# A nanobody against bacterial cytidine deaminase

The surface this nanobody covers on bacterial cytidine deaminase includes the N-terminal tail, the first helix, and neighbouring strands and loops. It mixes small hydrophobic patches with polar side chains and exposed backbone. All structures and binding outcomes here are computed predictions, with no measured affinities behind them.

Target sequence: MLNTQQKQALIEQAIKARDVAYAPYSHYHVGAALLAANGEVFIGCNVENAAFPATICAERTAVVKAVSAGQQDFVAIAIATVDGGSPCGICRQVLNEFAPTLHVIITNDEGEIVLESSLDQLLPYGFGPSHLKTEK

Starting nanobody: QVQLQESGGGLVQPGGSLRLSCAASGFTSDDDLMYWVRQAPEKGLEWVSTITDEGGSTYYKDSVKGRFTVSRDNAKNTLYLQMNSLKPEDAAQYYCARLEFDEGYRFYRGQGTQVTVSS

The two are predicted to dock like this:
């Protein structure tokens, strides 16, 4: 759990990340700020594609940046949109791969928290690594 | 004001164990994430471990995973780091810390406690 100051700081970074979103088709700018367990923050924005299924959401952008930097343990994410829209199912699934109990903060563009929840409430019974046979 | 006081450091041989303690006062919420960080001579501050409130989740730097265990006692406002199988590379000044925002996230930490590992 984050304290109030930590939550507000993460939200502000998510809101700022909206400014660089590439959304020429929907004009729906999304920013995400992903807090790793070591204290690093990875920001992401949505990057739309003319072939709409190739669009990557802000949450996934933040995750792939973090994993590419060697961080796979996540404690919280703030997601900012104009109206506080929730993450899509693909983004919930991608987040679930790494942090099924991730603290999720959804905010509008003024920093007002619209929803604060855990990922396992947003994706109940989510499919994850424990459902696959893997060798360590 | 939040005040952090580390203790429990000392000299130990390779393979030995130490238990660090951090007394914390001035916390206003049990929602705080707490950290152990360390600094070796002429090196930067290095993250070691994180624990969430109420002991829910623990996280470790890869090089200490399996050897170190972080825990907290919220009733006593005390953070612990059990360090087993110590290696020379673990020698450092150890700090308990919390993450604070001041022109970016920074670790607010106490005075630290020295851990020395030598044969």

Numbering runs sequentially along each chain. Target residues are always marked as such, and all others belong to the binder.

At the start, D32 in CDR1 hydrogen-bonds to target N3, and L33 rests against target L2. Framework W47 lies over target A37 and N38, with T50 and Y59 of CDR2 alongside. CDR3 reaches the helix through L99, F101 and Y105. This design is the first running best, and each variant is made from the running best and compared with it.

1. Is Y105G enhancing, neutral or detrimental for affinity? It is predicted to be enhancing. Y105 in CDR3 hydrogen-bonds to the backbone of target Q6 and L10 and presses against target Q6, A9 and V41. Glycine keeps no lasting contact, while F101 gains one with target V41. The tyrosine may cost more to accommodate than its contacts repay. Y105G is carried forward.

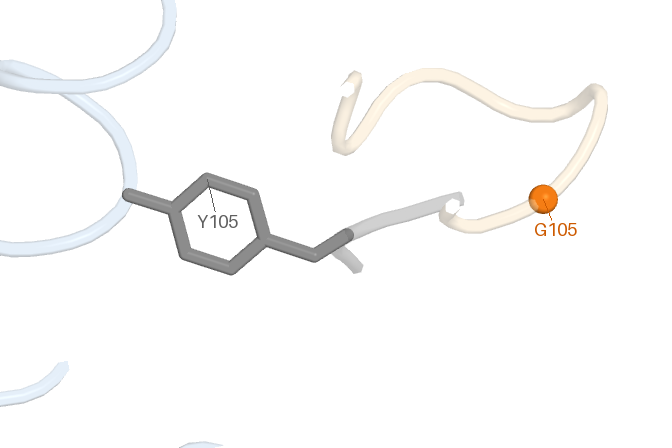
Y105G is shown with the old side chain gray and the new residue orange; target residues, blue in other close-ups, are too distant to draw. Here and below, any dashes link polar atoms that lie close in one sampled model; the discussion ignores those that don't recur across predictions.

2. Is the nanobody a worse binder after F107N than the running best is? Yes, it is predicted to bind far worse. F107 in CDR3 only grazes target N38, yet with asparagine there the nanobody cannot be placed reliably on the target. So light a contact does not explain the loss, though the ring may support the loop's shape. F107 stays.

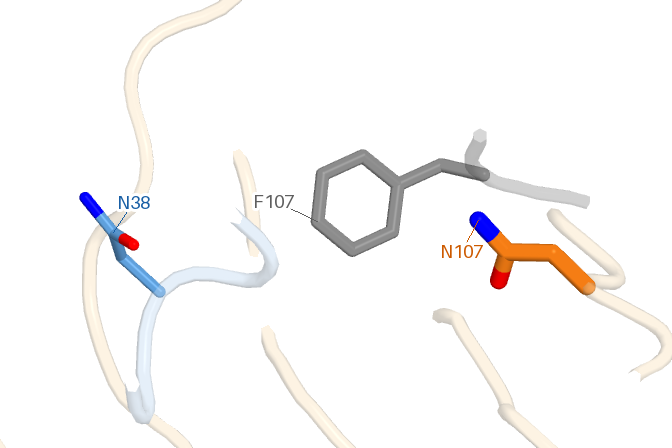
F107N is shown beside target N38.

3. Do D53S and F107N together compromise binding? Yes, predicted binding is severely compromised. Beforehand, D53 in CDR2 just brushes target M1, as F107 does target N38. Afterwards, no dependable binding arrangement emerges. Since F107N alone causes a large loss, this variant says little about D53S. Neither change is kept.

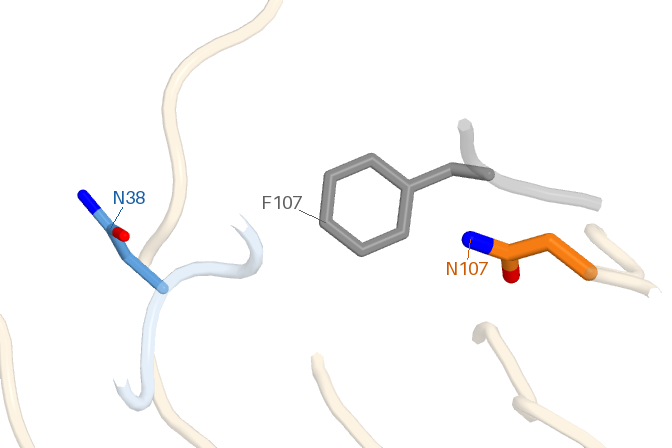
F107N, one of this variant's two changes, appears with target N38.

4. How do Y59S and L99Y affect affinity: are they enhancing, neutral or detrimental? The pair is predicted to be strongly detrimental. Y59 covers target A37, D73 and V75, while L99 lies against target L35 and G39 and makes a backbone hydrogen bond to target Q6. The variant's position on the target is uncertain. Serine removes a broad packing surface and tyrosine may crowd the leucine's site, but the effects cannot be separated. The running best stands.

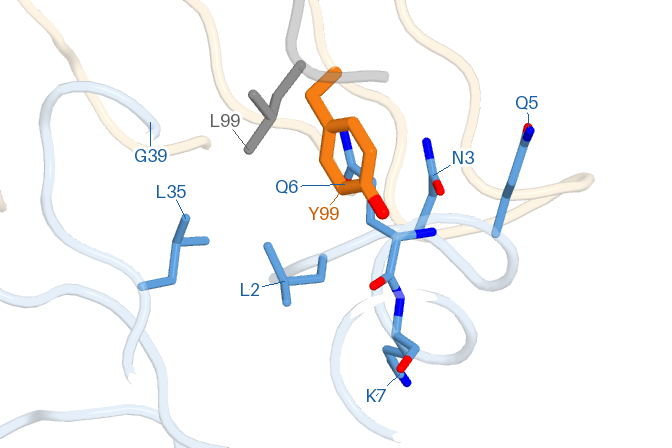
L99Y is shown among target residues including L2, Q6, L35 and G39.

5. Does the nanobody bind worse after D30L and R106Y? No, it is predicted to bind better. Position 30 in CDR1 has no steady contact before or after. R106 in CDR3 hydrogen-bonds to the backbone of target G39 and leans on target E40, whereas tyrosine only skims target G39, E40 and V41. Elsewhere, D31 gains a hydrogen bond to target Q6. The benefit may come indirectly from how the loops settle, and neither change can take sole credit. Both are carried forward.

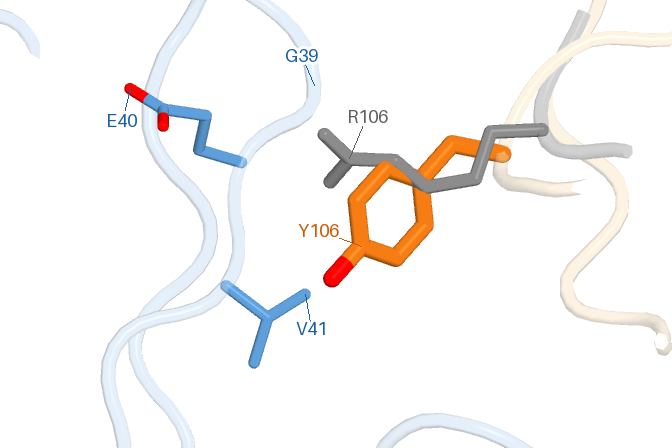
R106Y is shown with target G39, E40 and V41.

6. Is binding compromised by D31T and Y35N? Yes, it is expected to suffer greatly. In the running best, D31 bonds to target Q6, and Y35, also in CDR1, lies over target N38 and G39. The variant yields no trustworthy model of the complex. Losing the carboxylate, the ring or both could be responsible. Both changes are dropped.

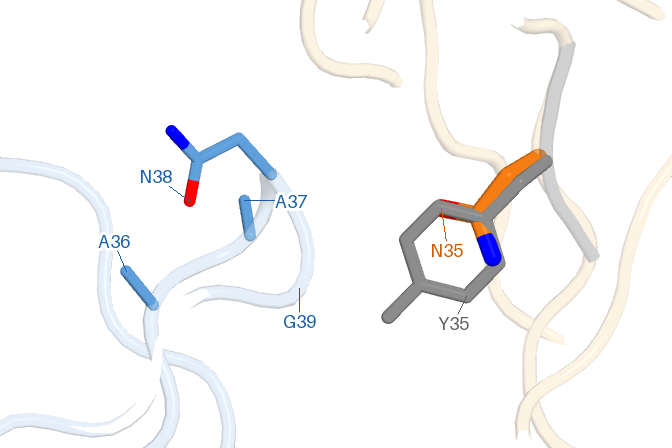
Y35N appears beside target A36, A37, N38 and G39.

7. Would you class D31N with Y106R as enhancing, neutral or detrimental? The computed effect is detrimental. N31 does not keep the hydrogen bond to target Q6, perhaps because a neutral amide is a weaker acceptor than a carboxylate. Arginine loses the tyrosine's light contacts without recovering its earlier bond to target G39. D32 also loses its packing and hydrogen bond with target M1. Either change may contribute, and neither is kept.

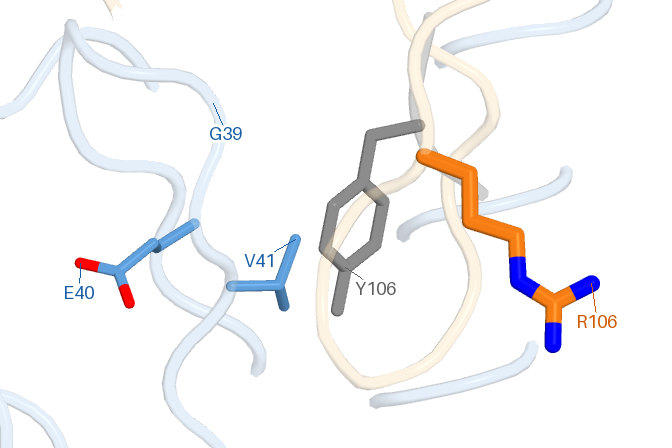
Y106R is shown with target G39, E40 and V41.

8. Is the variant with F101I and Y106V a worse binder than the running best? No, it is predicted to bind about the same. Isoleucine retains the phenylalanine's contact with target A9 but not with target V41. Valine settles against target G39 in place of the tyrosine's glancing contacts. Branched hydrophobic side chains seem adequate here, at least as a pair. The running best keeps F101 and Y106.

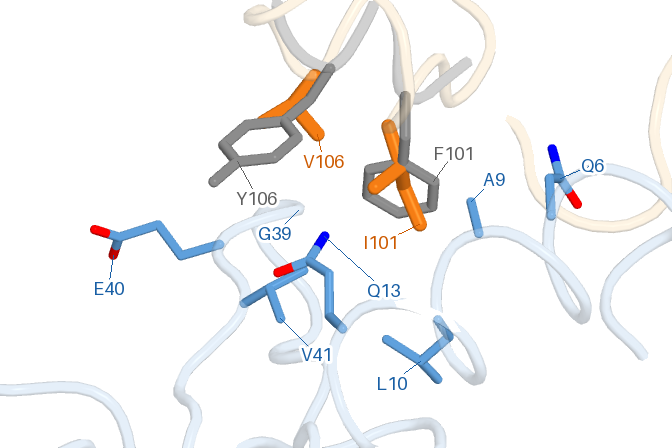
F101I and Y106V are shown with target residues including A9, Q13, G39 and V41.

9. Do D32Y and Y59H compromise binding? Yes, modelled binding is compromised. Y32 touches target M1 and L2 but gives up the aspartate's hydrogen bond to the target M1 backbone. H59 meets the same target residues as Y59. L33, T50 and L99 gain packing on target V75, A37 and G39 respectively, while D31 loses its bond to target Q6 and Y35 leaves target G39. The added packing apparently fails to make up for these losses. The running best is unchanged.

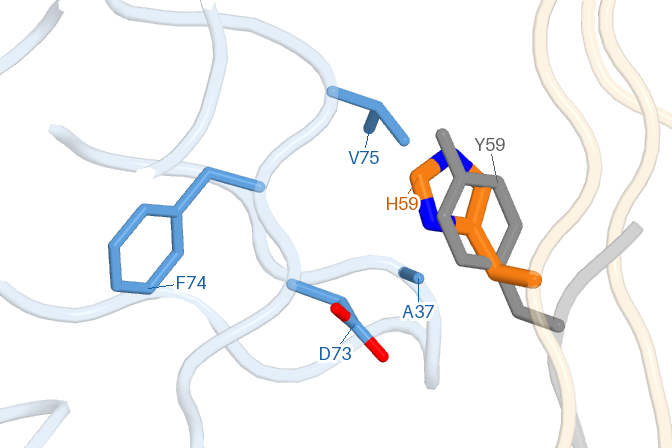
Y59H is shown with target A37, D73, F74 and V75.

10. Is the effect of Y35L enhancing, neutral or detrimental? It is predicted to be detrimental. Tyrosine spans target N38 and G39, but leucine reaches only the first. L99 picks up target G39 and F101 picks up target Q6, yet D31 loses its hydrogen bond. A flat ring probably covers this glycine-containing loop better than a branched chain does, and it may help position CDR1. Y35 stays.

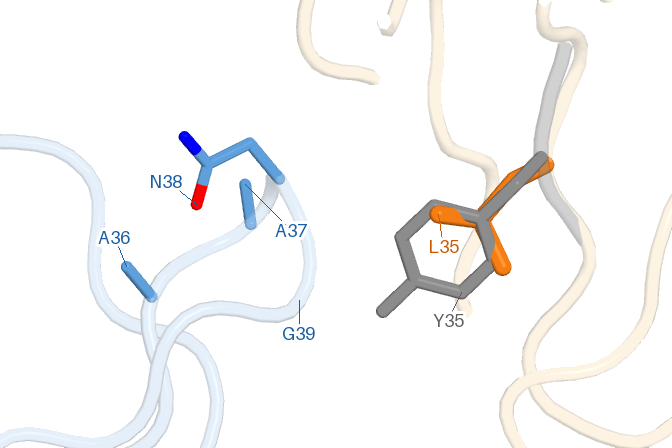
Y35L appears beside target A36, A37, N38 and G39.

11. Do L33W and T50V make a worse binder than the running best? Yes, a far worse one is predicted. L33 rests on target L2, and T50 hydrogen-bonds to the backbone of target A37. With both replaced, no reliable placement is found. Valine resembles threonine in shape but lacks its hydroxyl, and tryptophan may be too bulky beside the target's tail. Either could explain the loss, and neither is kept.

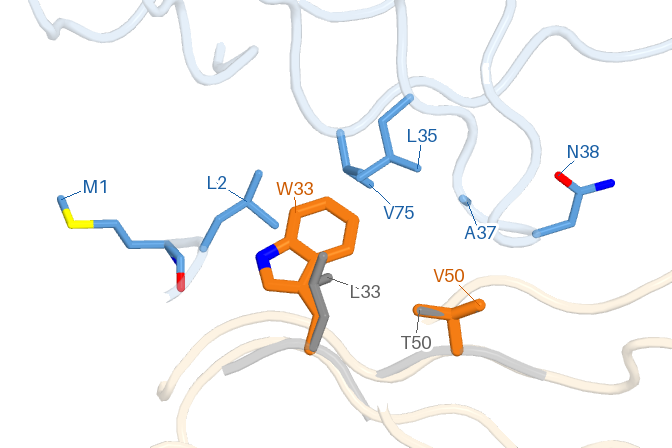
L33W and T50V are shown with target residues including M1, L2, A37 and V75.

12. Does combining D53S with G105F compromise binding? It doesn't; it is predicted to strengthen it. Position 53 holds no steady contact either way. Where glycine offered no side chain, F105 lies against target A9, L10 and V41. F101 shifts from target V41 to target Q13, and Y35 loses target N38. This nonpolar patch plausibly suits a ring without the hydroxyl of the original Y105, although D53S may also contribute. Both changes are carried forward.

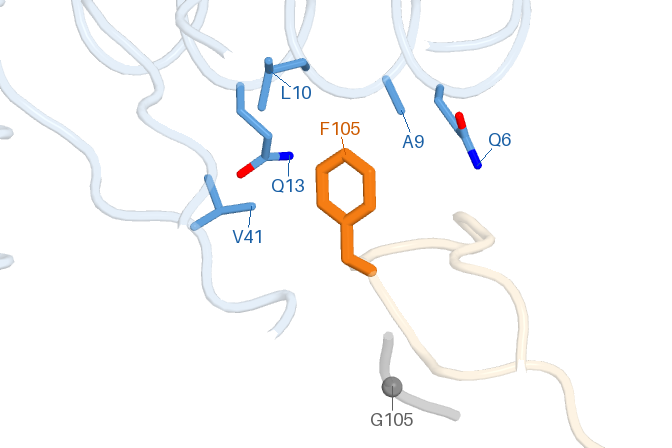
G105F is shown with target Q6, A9, L10, Q13 and V41.

13. Which describes T50Y: enhancing, neutral or detrimental? Its computed effect is strongly detrimental. Threonine hydrogen-bonds to the backbone of target A37, whereas the tyrosine variant has no well-defined position on the target. Tyrosine also has a hydroxyl, but carries it much farther out, on a ring that probably does not fit. T50 stays.

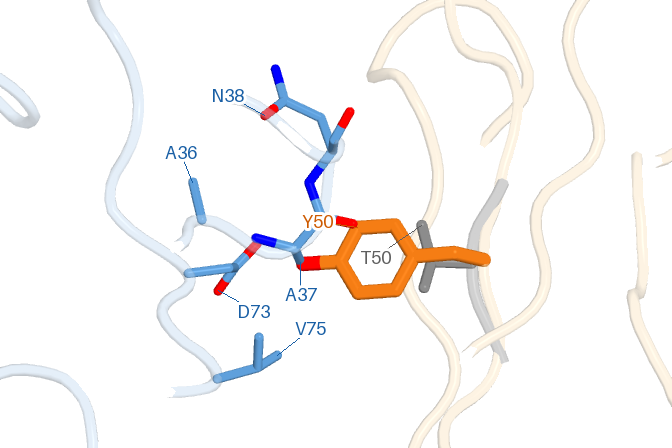
T50Y is shown among target A36, A37, N38, D73 and V75.

14. Is binding worse after D31A and Y35S? Yes, it is predicted to be far worse. Alanine loses the hydrogen bond to target Q6, and serine only brushes target A37 where tyrosine covered target G39. L99 gains contact with target G39, while F101 slips off target Q13. Shortening both side chains seems to remove much of CDR1's grip, though each one's share is unknown. The running best stands.

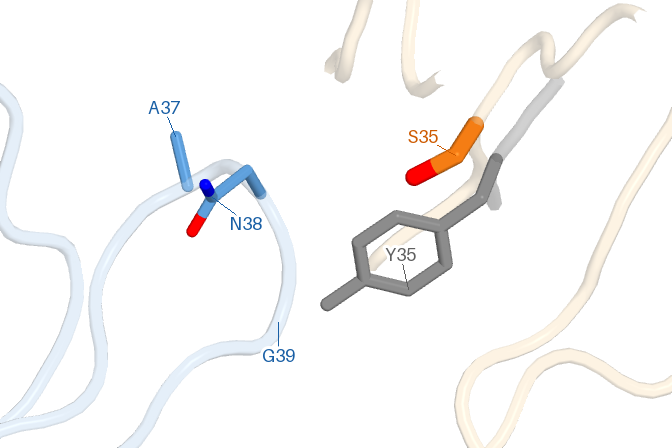
Y35S appears with target A37, N38 and G39.

15. Do Y59N and L99W compromise binding? Yes, predicted binding falls sharply. Y59 covers target A37, D73 and V75, and L99 sits against target L35 with a backbone bond to target Q6. The variant cannot be positioned with confidence. As in variant 4, position 59 shrinks while position 99 grows, so lost packing and crowding both remain possible causes. Neither change is kept.

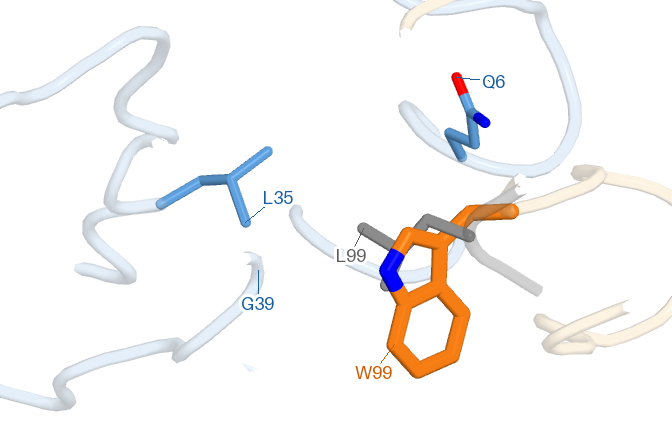
L99W is shown with target Q6, L35 and G39.

The best design overall is variant 12, which differs from the start by D30L, D53S, Y105F and R106Y. It is predicted to bind far better than the start, and its modelled interface is moderately confident.

Final nanobody: QVQLQESGGGLVQPGGSLRLSCAASGFTSLDDLMYWVRQAPEKGLEWVSTITSEGGSTYYKDSVKGRFTVSRDNAKNTLYLQMNSLKPEDAAQYYCARLEFDEGFYFYRGQGTQVTVSS

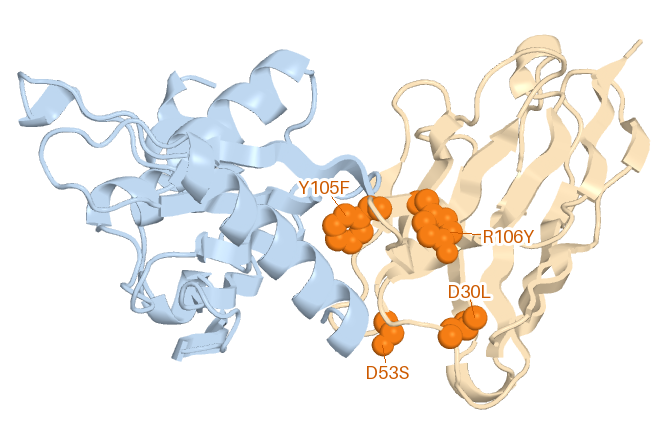
The whole final complex shows the target in pale blue and the binder in pale orange, with side chains that differ from the start as orange spheres.

What does this target want from a binder? Along the helix, the predictions favor aspartate at 31 to accept a hydrogen bond from target Q6, since every variant seen to lose that bond fares worse. They favor nonpolar packing by F101 on target A9 and Q13, and by F105 on target A9, L10 and V41. Isoleucine at 101 is tolerated alongside valine at 106.

Over the neighbouring loops and strands, they favor a ring at 35 for target G39 and a small hydroxyl-bearing side chain at 50 for the target A37 backbone. They also favor keeping Y59 across target A37, D73 and V75, and L99 against target L35. D32 meets target M1, and W47, which is never varied, covers target N38. L30 and S53 make no steady contact, and their individual value is unknown.

The predictions argue against tyrosine at 50 or 105, leucine at 35, and asparagine at 107, even though F107 hardly meets the target. They also disfavor L33W with T50V, D32Y with Y59H, and a small polar residue at 59 paired with a large aromatic at 99.